Shaping a nanobody against a bacterial ABM domain-containing protein

An asparagine on one strand of the target, a bacterial ABM domain-containing protein, offers hydrogen bonds amid aromatic and aliphatic neighbours, and the starting nanobody reaches it with its third binding loop, CDR3. Every structure and outcome here comes from computational prediction, with no laboratory measurement behind it.

Target sequence: MPYIAMNNFQVSADQAEQFEERWRKRRSFLQDVPEFEHFQLLRGDEQEGIVHYVSHSTWASKDAFIDWTHSDSFVQAHRGDPIPKGMLQGHPQLECFDVVHIAD

Starting nanobody: QVQLQESGGGLVQAGGSLRLSCAASGSNSLIFAYGWYRQAPGKEREFVAGITNVGITEYADSVKGRFTISRDNAKNTVYLQMNSLKPEDTAVYYCAVTNNPDFYVELDDEDDFQYWGQGTQVTVSS

Predicted structure:
């Protein structure tokens, strides 16, 4: 069953452009990761000076996602790129789902 | 939402040992790093030890060689084996975790941890 990982971020609006740029500049090894399918960074509307972002990734299975989080690709993708202080309002919130129905 | 429960604290004489446990639970309990922090009365909370989901460990200099962090992924549980305890180790010990897969976690930066336990008291008498 396909598996979706959605990590939710609350970003200060004055830091939103910097947040997006970090994702565009991020060296990604995902295209070489077994059973990785798709990645999207989603932006919601600004509300009270905060912009909601979702990092949305699609995997062929839950096991594929878990295997990636234990891989050298995961470690290399995260090395030396900590989140700047003050960019996030609170901590990210991870939500993960099995895809149980696909239309069309 | 991750919930944490520490156990294993208590009173011990100097030179003794204790083993702390921290069990993580909740509807979405994928854990990518565990940390142990401690706070003595009147002092700031400080890093003790941490372990990542790939087994990388870090220790504060004050506990190296005496404390060992380990994890059991099947039980979503982290342990801290504390040997050769000293009165200076007296503190409330806190378990911390993150389930953030997108950004690097500095194990000795408490701001990188999302969820915290209520703490367990360790008292080392002379």
């Amino acid at each position: 069953m396909p598996y979706i990982a959605m990590n939710n971020f609350q970003v200060s609006a004055d830091q939103a452009e910097q947040f997006e740029e970090r994702w565009r500049k991020r060296r990604s090894f995902l295209q070489d990761v077994p059973e990785f399918e798709h990645f999207q960074l989603l932006r919601g509307d600004e509300q009270e000076g905060i912009v909601h972002y979702v990092s949305h990734s699609t995997w062929a299975s839950k096991d594929a996602f878990i295997d990636w989080t234990h891989s050298d690709s995961f470690v290399q993708a995260h090395r030396g790129d900590p989140i700047p202080k003050g960019m996030l309002q609170g901590h990210p919130q991870l939500e993960c789902f099995d895809v149980v129905h696909i239309a069309d | 939402q991750v919930q944490l429960q520490e156990s294993g604290g208590g009173l011990v004489q100097a030179g003794g040992s204790l083993r702390l446990s921290c069990a993580a639970s909740g509807s979405n309990s994928l854990i990518f790093a565990y940390g142990w922090y401690r706070q003595a009365p009147g002092k700031e909370r400080e890093f003790v030890a941490g372990i990542t989901n790939v087994g990388i460990t870090e220790y504060a200099d004050s506990v190296k060689g005496r404390f060992t962090i380990s994890r059991d992924n099947a039980k979503n549980t982290v342990y801290l084996q504390m040997n050769s305890l000293k009165p200076e180790d007296t503190a409330v010990y806190y378990c911390a975790v993150t389930n953030n897969p997108d950004f690097y976690v500095e194990l000795d930066d408490e701001d990188d941890f999302q969820y915290w336990g209520q703490g367990t008291q360790v008292t080392v008498s002379s």

Numbering runs sequentially along each chain, not by an antibody scheme, and replacements are always in the binder. At the start, the binder's CDR1 rests on target Phe65, Ile66, Thr69 and Leu94, while CDR2 meets target Thr69, His70 and Val75. In CDR3, Asn100 and Asp102 hydrogen-bond to that asparagine, target Asn7. Each variant is made from and compared with the baseline, the best design so far.

Changing leucine 30 to lysine and phenylalanine 32 to tryptophan is a large loss for predicted binding. In the baseline, binder Leu30 lies against target Phe65 and Ile66, and binder Phe32 against target Phe65, Thr69 and Leu94. The variant cannot be placed reliably. A charge or a larger ring may suit this greasy patch poorly.

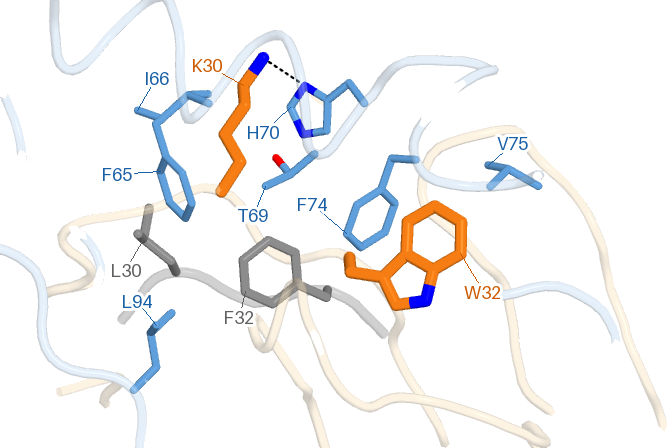
Leucine 30 to lysine and phenylalanine 32 to tryptophan near target Phe65, Ile66 and Leu94, with old side chains gray, new ones orange and target residues blue. The close-ups each come from a single predicted structure, whose polar contacts are dashed; some don't hold up in repeat predictions, and the text doesn't count them.

As I read the prediction, aspartate 109 to serine with glutamine 114 to leucine is a large loss for binding. Binder Asp109 ordinarily forms a salt bridge with target Lys85, and binder Gln114 hydrogen-bonds to the backbone of target Pro92. No dependable pose emerges, but serine lacks the charge and leucine the polar tip that those interactions need.

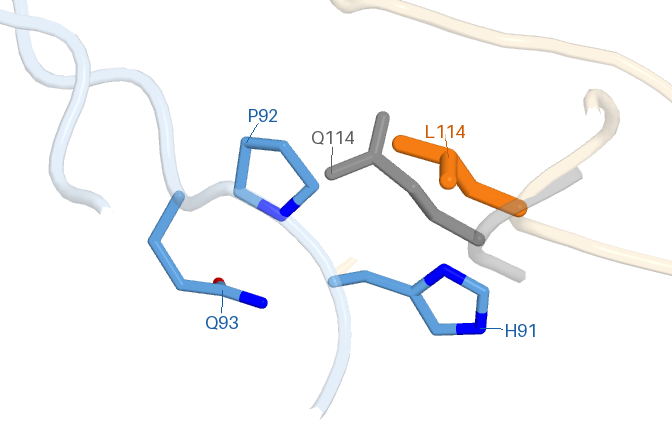
Glutamine 114 to leucine beside target His91, Pro92 and Gln93.

With proline 101 to valine, aspartate 111 to valine, phenylalanine 113 to tryptophan and tyrosine 115 to asparagine, the variant is predicted to be a weaker binder. The original residues span the site, from binder Pro101 on target Phe65 and Leu94 to binder Tyr115 bonding with target Gln93. The new arrangement is uncertain, so the cause stays open and the starting design remains the baseline.

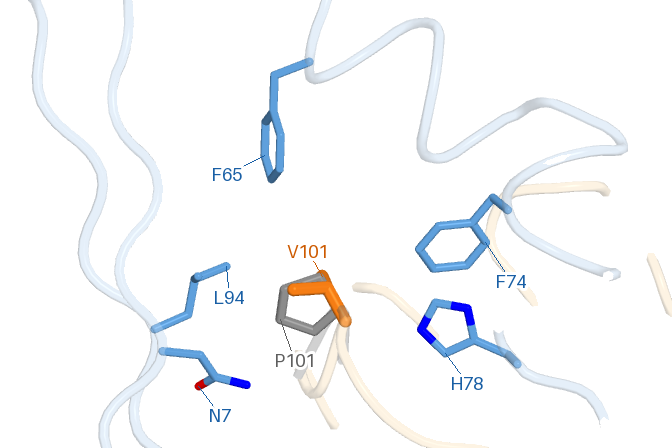
Proline 101 to valine among target Asn7, Phe65 and Leu94.

Following asparagine 53 to serine, valine 54 to isoleucine, asparagine 100 to aspartate and proline 101 to isoleucine, predicted affinity increases. Binder Ser53 keeps the bond to the backbone of target Thr69, binder Ile54 stays on target His70 and Val75, and binder Asp100 still bonds to target Asn7. Binder Ile101 retains proline's contacts and adds target Asn7, while binder Phe32 gains target Phe74 and binder Asn99 gains target Leu94. Fuller packing around preserved hydrogen bonds is a plausible explanation. All four replacements carry forward.

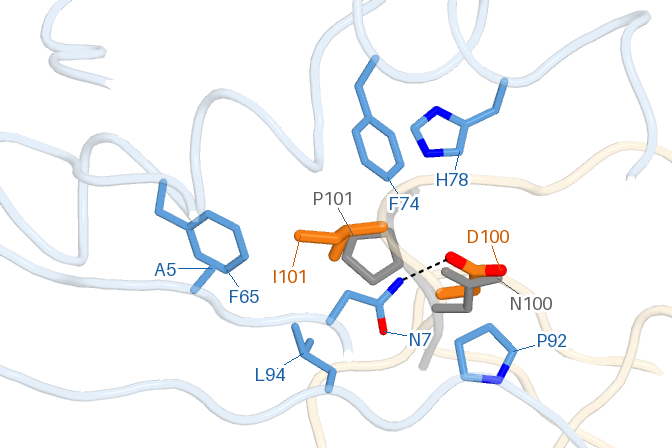
Proline 101 to isoleucine and asparagine 100 to aspartate near target Asn7, Phe65, Pro92 and Leu94.

Isoleucine 54 to valine with aspartate 111 to glutamate is roughly binding-neutral in the prediction. Binder Val54 covers target His70 and Val75 as isoleucine does, and adds target Ser71. Binder Glu111 only grazes target Lys85, where aspartate makes a salt bridge, which suggests that this bridge contributes little here. Neither replacement is kept.

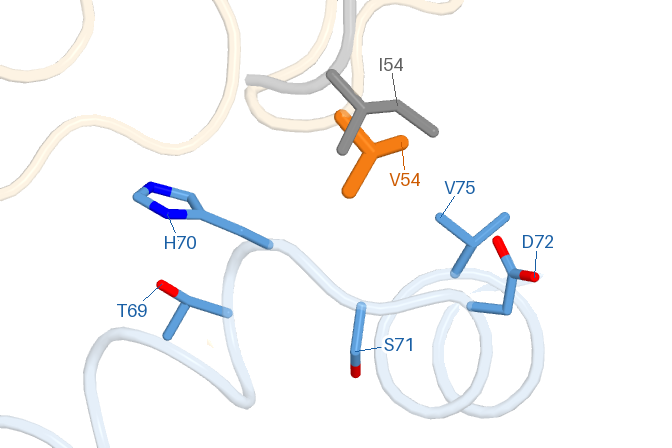
Isoleucine 54 to valine beside target His70, Ser71 and Val75.

The way I see it, aspartate 102 to tyrosine, phenylalanine 103 to valine, aspartate 109 to glycine and tyrosine 115 to phenylalanine together are a large predicted loss. Binder Asp102 normally hydrogen-bonds to target Asn7 and Ser55 and, like binder Phe103, touches target Phe9 and Trp23. The groups that engage target Lys85 and Gln93 also disappear. Without a trustworthy pose, these possible costs remain conjecture.

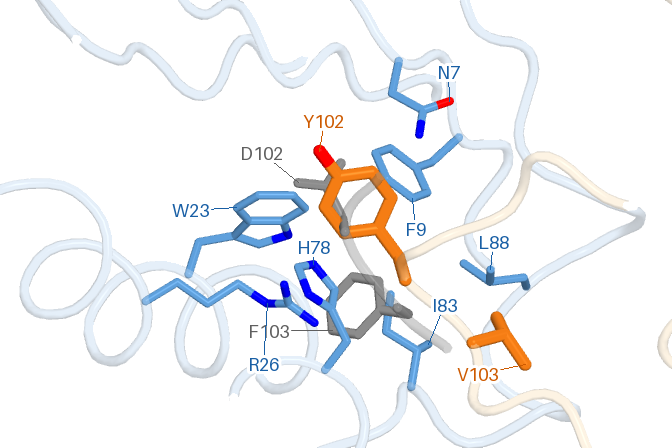
Aspartate 102 to tyrosine and phenylalanine 103 to valine near target Asn7, Phe9 and Trp23.

With isoleucine 56 to threonine and phenylalanine 103 to lysine, the variant is predicted to be a far stronger binder. Binder Phe103 sits against target Phe9, Trp23 and Ile83, whereas lysine merely brushes target Ala77 and His78. Binder position 56 loses its faint touch on target Val75. Elsewhere, binder Ile101 gains target Trp68, binder Tyr104 gains target Val75 and Gln76, and the loop's backbone bonds to target His78 disappear. CDR3 may be settling into a better fit, although the replaced residues' own contacts do not explain the gain. Both replacements join the baseline.

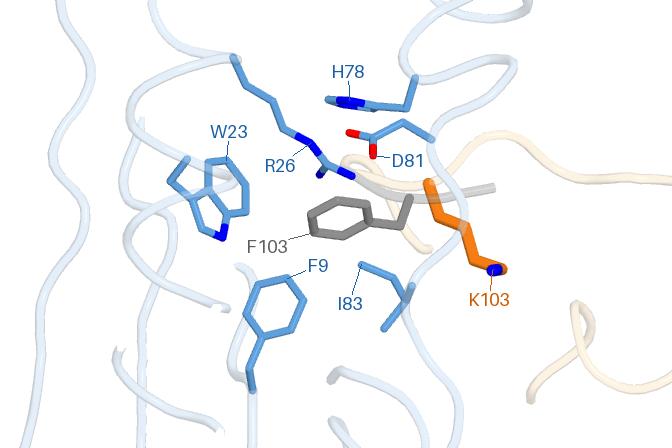
Phenylalanine 103 to lysine near target Phe9, Trp23, His78 and Ile83.

After phenylalanine 32 to serine, isoleucine 101 to valine, tyrosine 104 to leucine and aspartate 111 to lysine, computed affinity decreases sharply. Binder Phe32 and Ile101 share target Phe74 and Leu94 in the baseline, and binder Tyr104 lies along target Val75, Gln76, His78 and Arg79. The variant's position is unresolved. Smaller side chains probably thin this packing, and the new lysine could repel target Lys85.

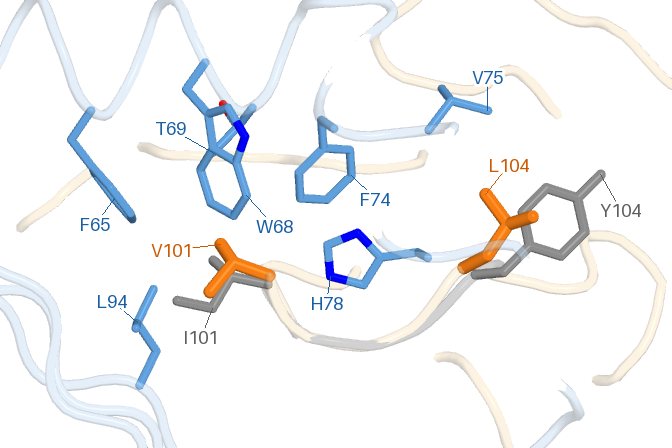
Isoleucine 101 to valine and tyrosine 104 to leucine near target Trp68, Phe74, Val75 and Leu94.

Isoleucine 54 to lysine with aspartate 102 to tyrosine is a large loss for modelled binding. Binder Lys54 gives up isoleucine's seat on target His70, Ser71, Asp72 and Val75, only skimming the histidine. Binder Tyr102 finds new partners, including target Arg22, Ile83 and Leu88, but lacks the bonds to target Asn7 and Ser55. Binder Asp100 loses its bond to target Asn7 too. The new contacts apparently cannot make up for the old.

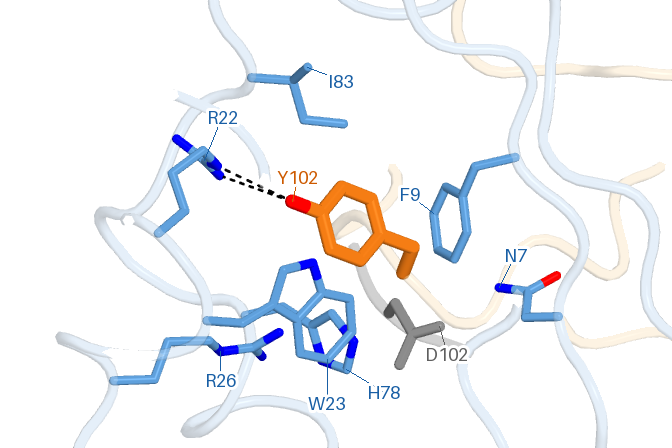
Aspartate 102 to tyrosine among target Asn7, Phe9, Arg22 and Trp23.

I read tyrosine 104 to threonine with phenylalanine 113 to tyrosine as a large predicted loss. Binder position 113 keeps its backbone bond to target His91. Binder Thr104, however, scarcely reaches target His78 and Arg79 and leaves target Val75 and Gln76, all of which tyrosine covers. Losing that broad ring is the likelier cause, though it is not tested alone.

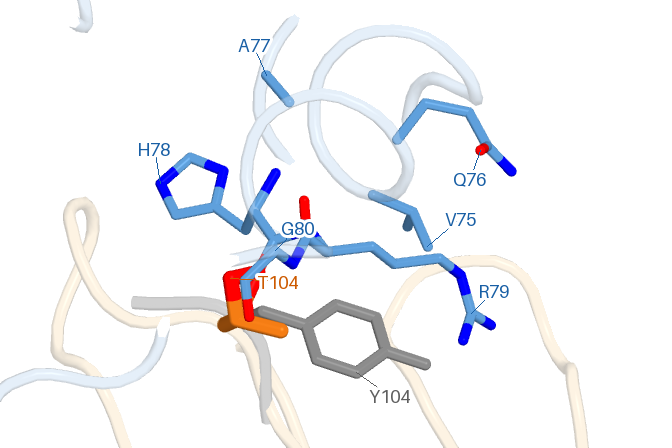
Tyrosine 104 to threonine beside target Val75, Gln76, His78 and Arg79.

Carrying threonine 52 to tryptophan, serine 53 to threonine, asparagine 99 to methionine and aspartate 112 to histidine, the variant is expected to be a far weaker binder. In the baseline, binder Thr52 touches target Val75, binder Ser53 bonds to target Thr69, and binder Asn99 meets target Leu94. Extra bulk might crowd these spots, but the modelled complex is too uncertain to show it.

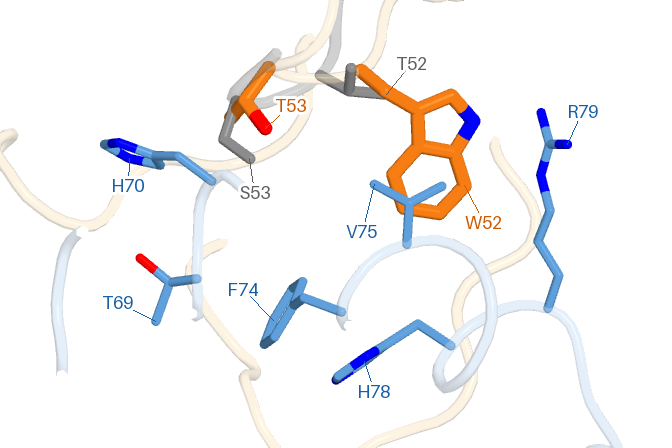
Threonine 52 to tryptophan and serine 53 to threonine near target Thr69, His70 and Val75.

Following asparagine 28 to tryptophan, serine 53 to phenylalanine and tyrosine 115 to serine, predicted affinity falls steeply. Binder Asn28 has only glancing contacts beforehand, and no reliable placement results afterward. Phenylalanine cannot supply serine's hydrogen bond to the backbone of target Thr69, and binder Ser115 may be too short to reach target Gln93 as tyrosine does.

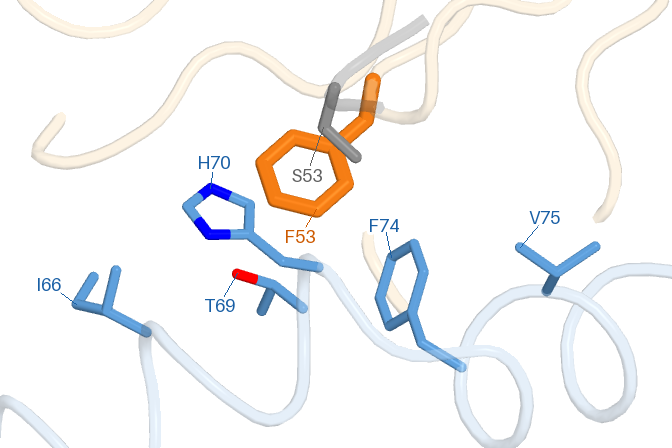
Serine 53 to phenylalanine beside target Thr69, His70 and Phe74.

Serine 29 to proline, tyrosine 34 to methionine and threonine 52 to asparagine together are a gain for predicted binding. Binder positions 29 and 34 have no lasting target contact before or after, and binder Asn52 touches target Val75 as threonine does. Binder Ile54 even loses target Asp72. The contacts do not explain this result, though an effect on loop shape is possible. All three replacements carry forward.

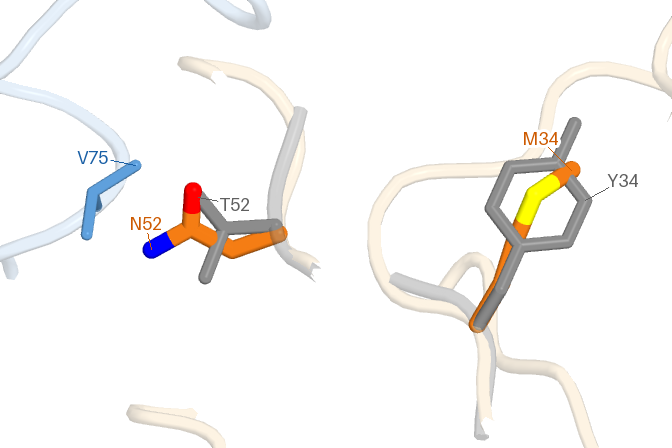
Threonine 52 to asparagine and tyrosine 34 to methionine, shown with target Val75.

To my eye, leucine 30 to arginine, serine 53 to arginine, isoleucine 54 to leucine and tyrosine 104 to aspartate amount to a large computed loss. Binder Arg30 still touches target Ile66, but binder Arg53 leans on the helix without serine's bond to target Thr69. Binder Leu54 retains only target His70, and binder Asp104 loses tyrosine's packing and its bond to target Arg79. Both CDR2 and CDR3 seem to loosen their hold.

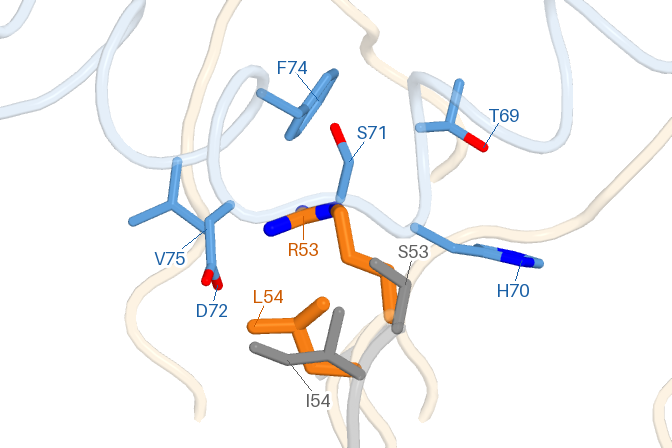
Serine 53 to arginine and isoleucine 54 to leucine near target Thr69, His70, Phe74 and Val75.

With asparagine 28 to tyrosine, lysine 103 to leucine and tyrosine 104 to methionine, the variant is modelled as a far weaker binder. Binder Tyr28 trades a bond to the backbone of target Leu94 for packing. Binder Leu103 settles on target Phe9, Ile83 and Pro92, while binder Met104 shifts from target Val75 and Gln76 toward target Pro82. This resembles the starting arrangement, hinting that a hydrophobic residue at binder position 103 draws the loop into a less favorable fit.

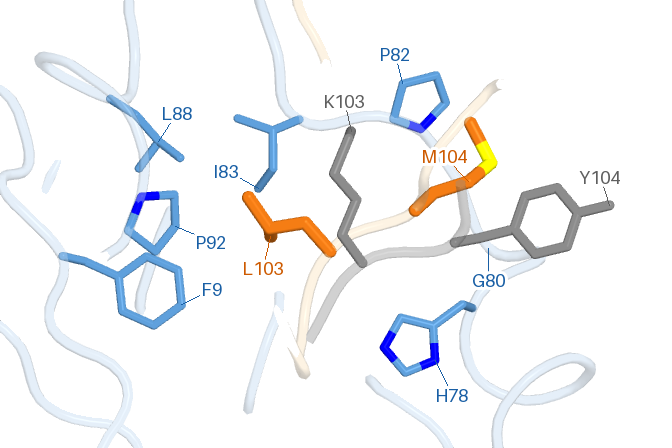
Tyrosine 104 to methionine and lysine 103 to leucine near target Phe9, His78, Pro82 and Ile83.

After proline 29 to threonine, serine 53 to histidine and phenylalanine 113 to tryptophan, expected affinity decreases greatly. Binder Thr29 takes over from binder Asn28 in bonding to target Leu94, and binder Trp113 loses the backbone bond to target His91. Binder His53 keeps the bond to target Thr69, yet its CDR2 neighbours shed contacts with target Ser71 and Val75. That bond alone is evidently insufficient, and size may matter too.

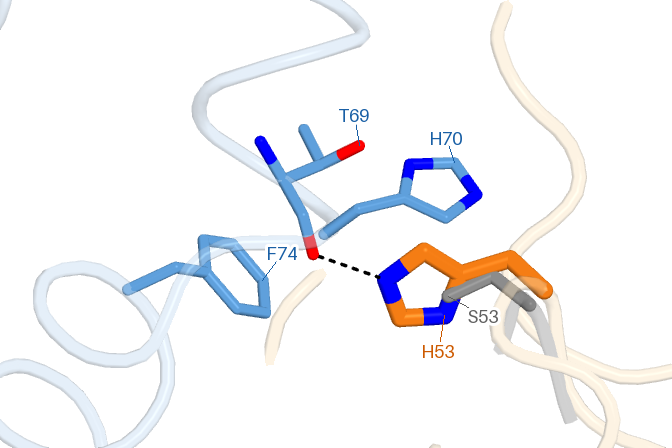
Serine 53 to histidine near target Thr69, His70 and Phe74, with the old binder laid onto the new pose.

Aspartate 100 to threonine with glutamine 114 to histidine is a loss for predicted binding. Binder Thr100 lacks aspartate's bond to target Asn7, and binder His114 stays against target His91 without bonding to target Pro92. Binder Ile101 gains a backbone bond to target Asn7 but leaves target Phe65 and Trp68. The original polar side chains may help position their hydrophobic neighbour. The baseline stands.

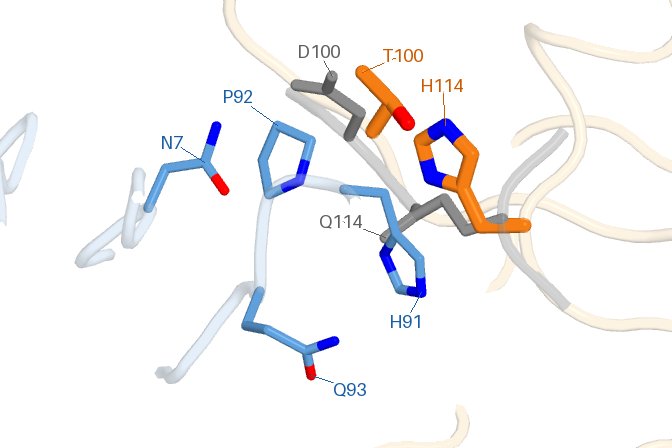
Glutamine 114 to histidine and aspartate 100 to threonine near target Asn7, His91 and Pro92.

The best design overall, predicted to bind far better than the start and with a confidently modelled interface, carries Pro29, Met34, Asn52, Ser53, Ile54, Thr56, Asp100, Ile101 and Lys103.

Final nanobody: QVQLQESGGGLVQAGGSLRLSCAASGSNPLIFAMGWYRQAPGKEREFVAGINSIGTTEYADSVKGRFTISRDNAKNTVYLQMNSLKPEDTAVYYCAVTNDIDKYVELDDEDDFQYWGQGTQVTVSS

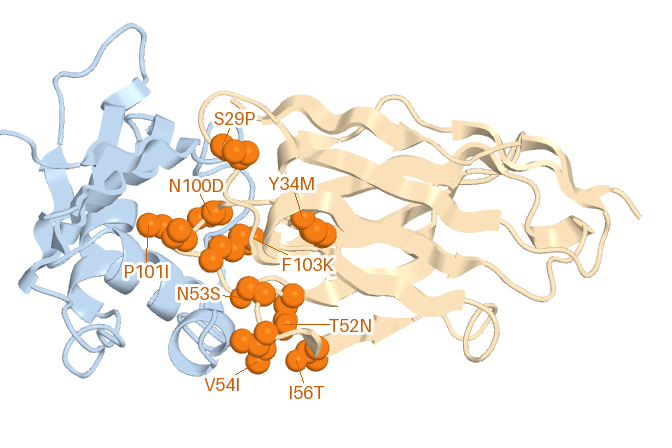
The whole final complex, with the target pale blue, the binder pale orange and side chains that differ from the start as orange spheres.

Because the replacements come in groups, preferences at single positions remain inferences. In CDR3, the predictions favor short hydrogen-bonding side chains around a hydrophobic one: binder Asp100 and Asp102 engage target Asn7, the latter also target Ser55, while binder Ile101 fills the space by target Phe65, Trp68, Phe74 and Leu94. They also favor binder Tyr104 along target Val75, Gln76 and Arg79, with lysine rather than a greasy residue just before it.

Along the target helix, the favored binder keeps hydrophobic Leu30 and Phe32, a small hydrogen-bond donor at 53, and isoleucine or valine at 54. Along the target strand, it keeps the polar groups of its Asn28, Gln114 and Tyr115. The predictions argue against positive charge at binder positions 30 and 54, bulk at 53 and 102, and removing the ring at 104.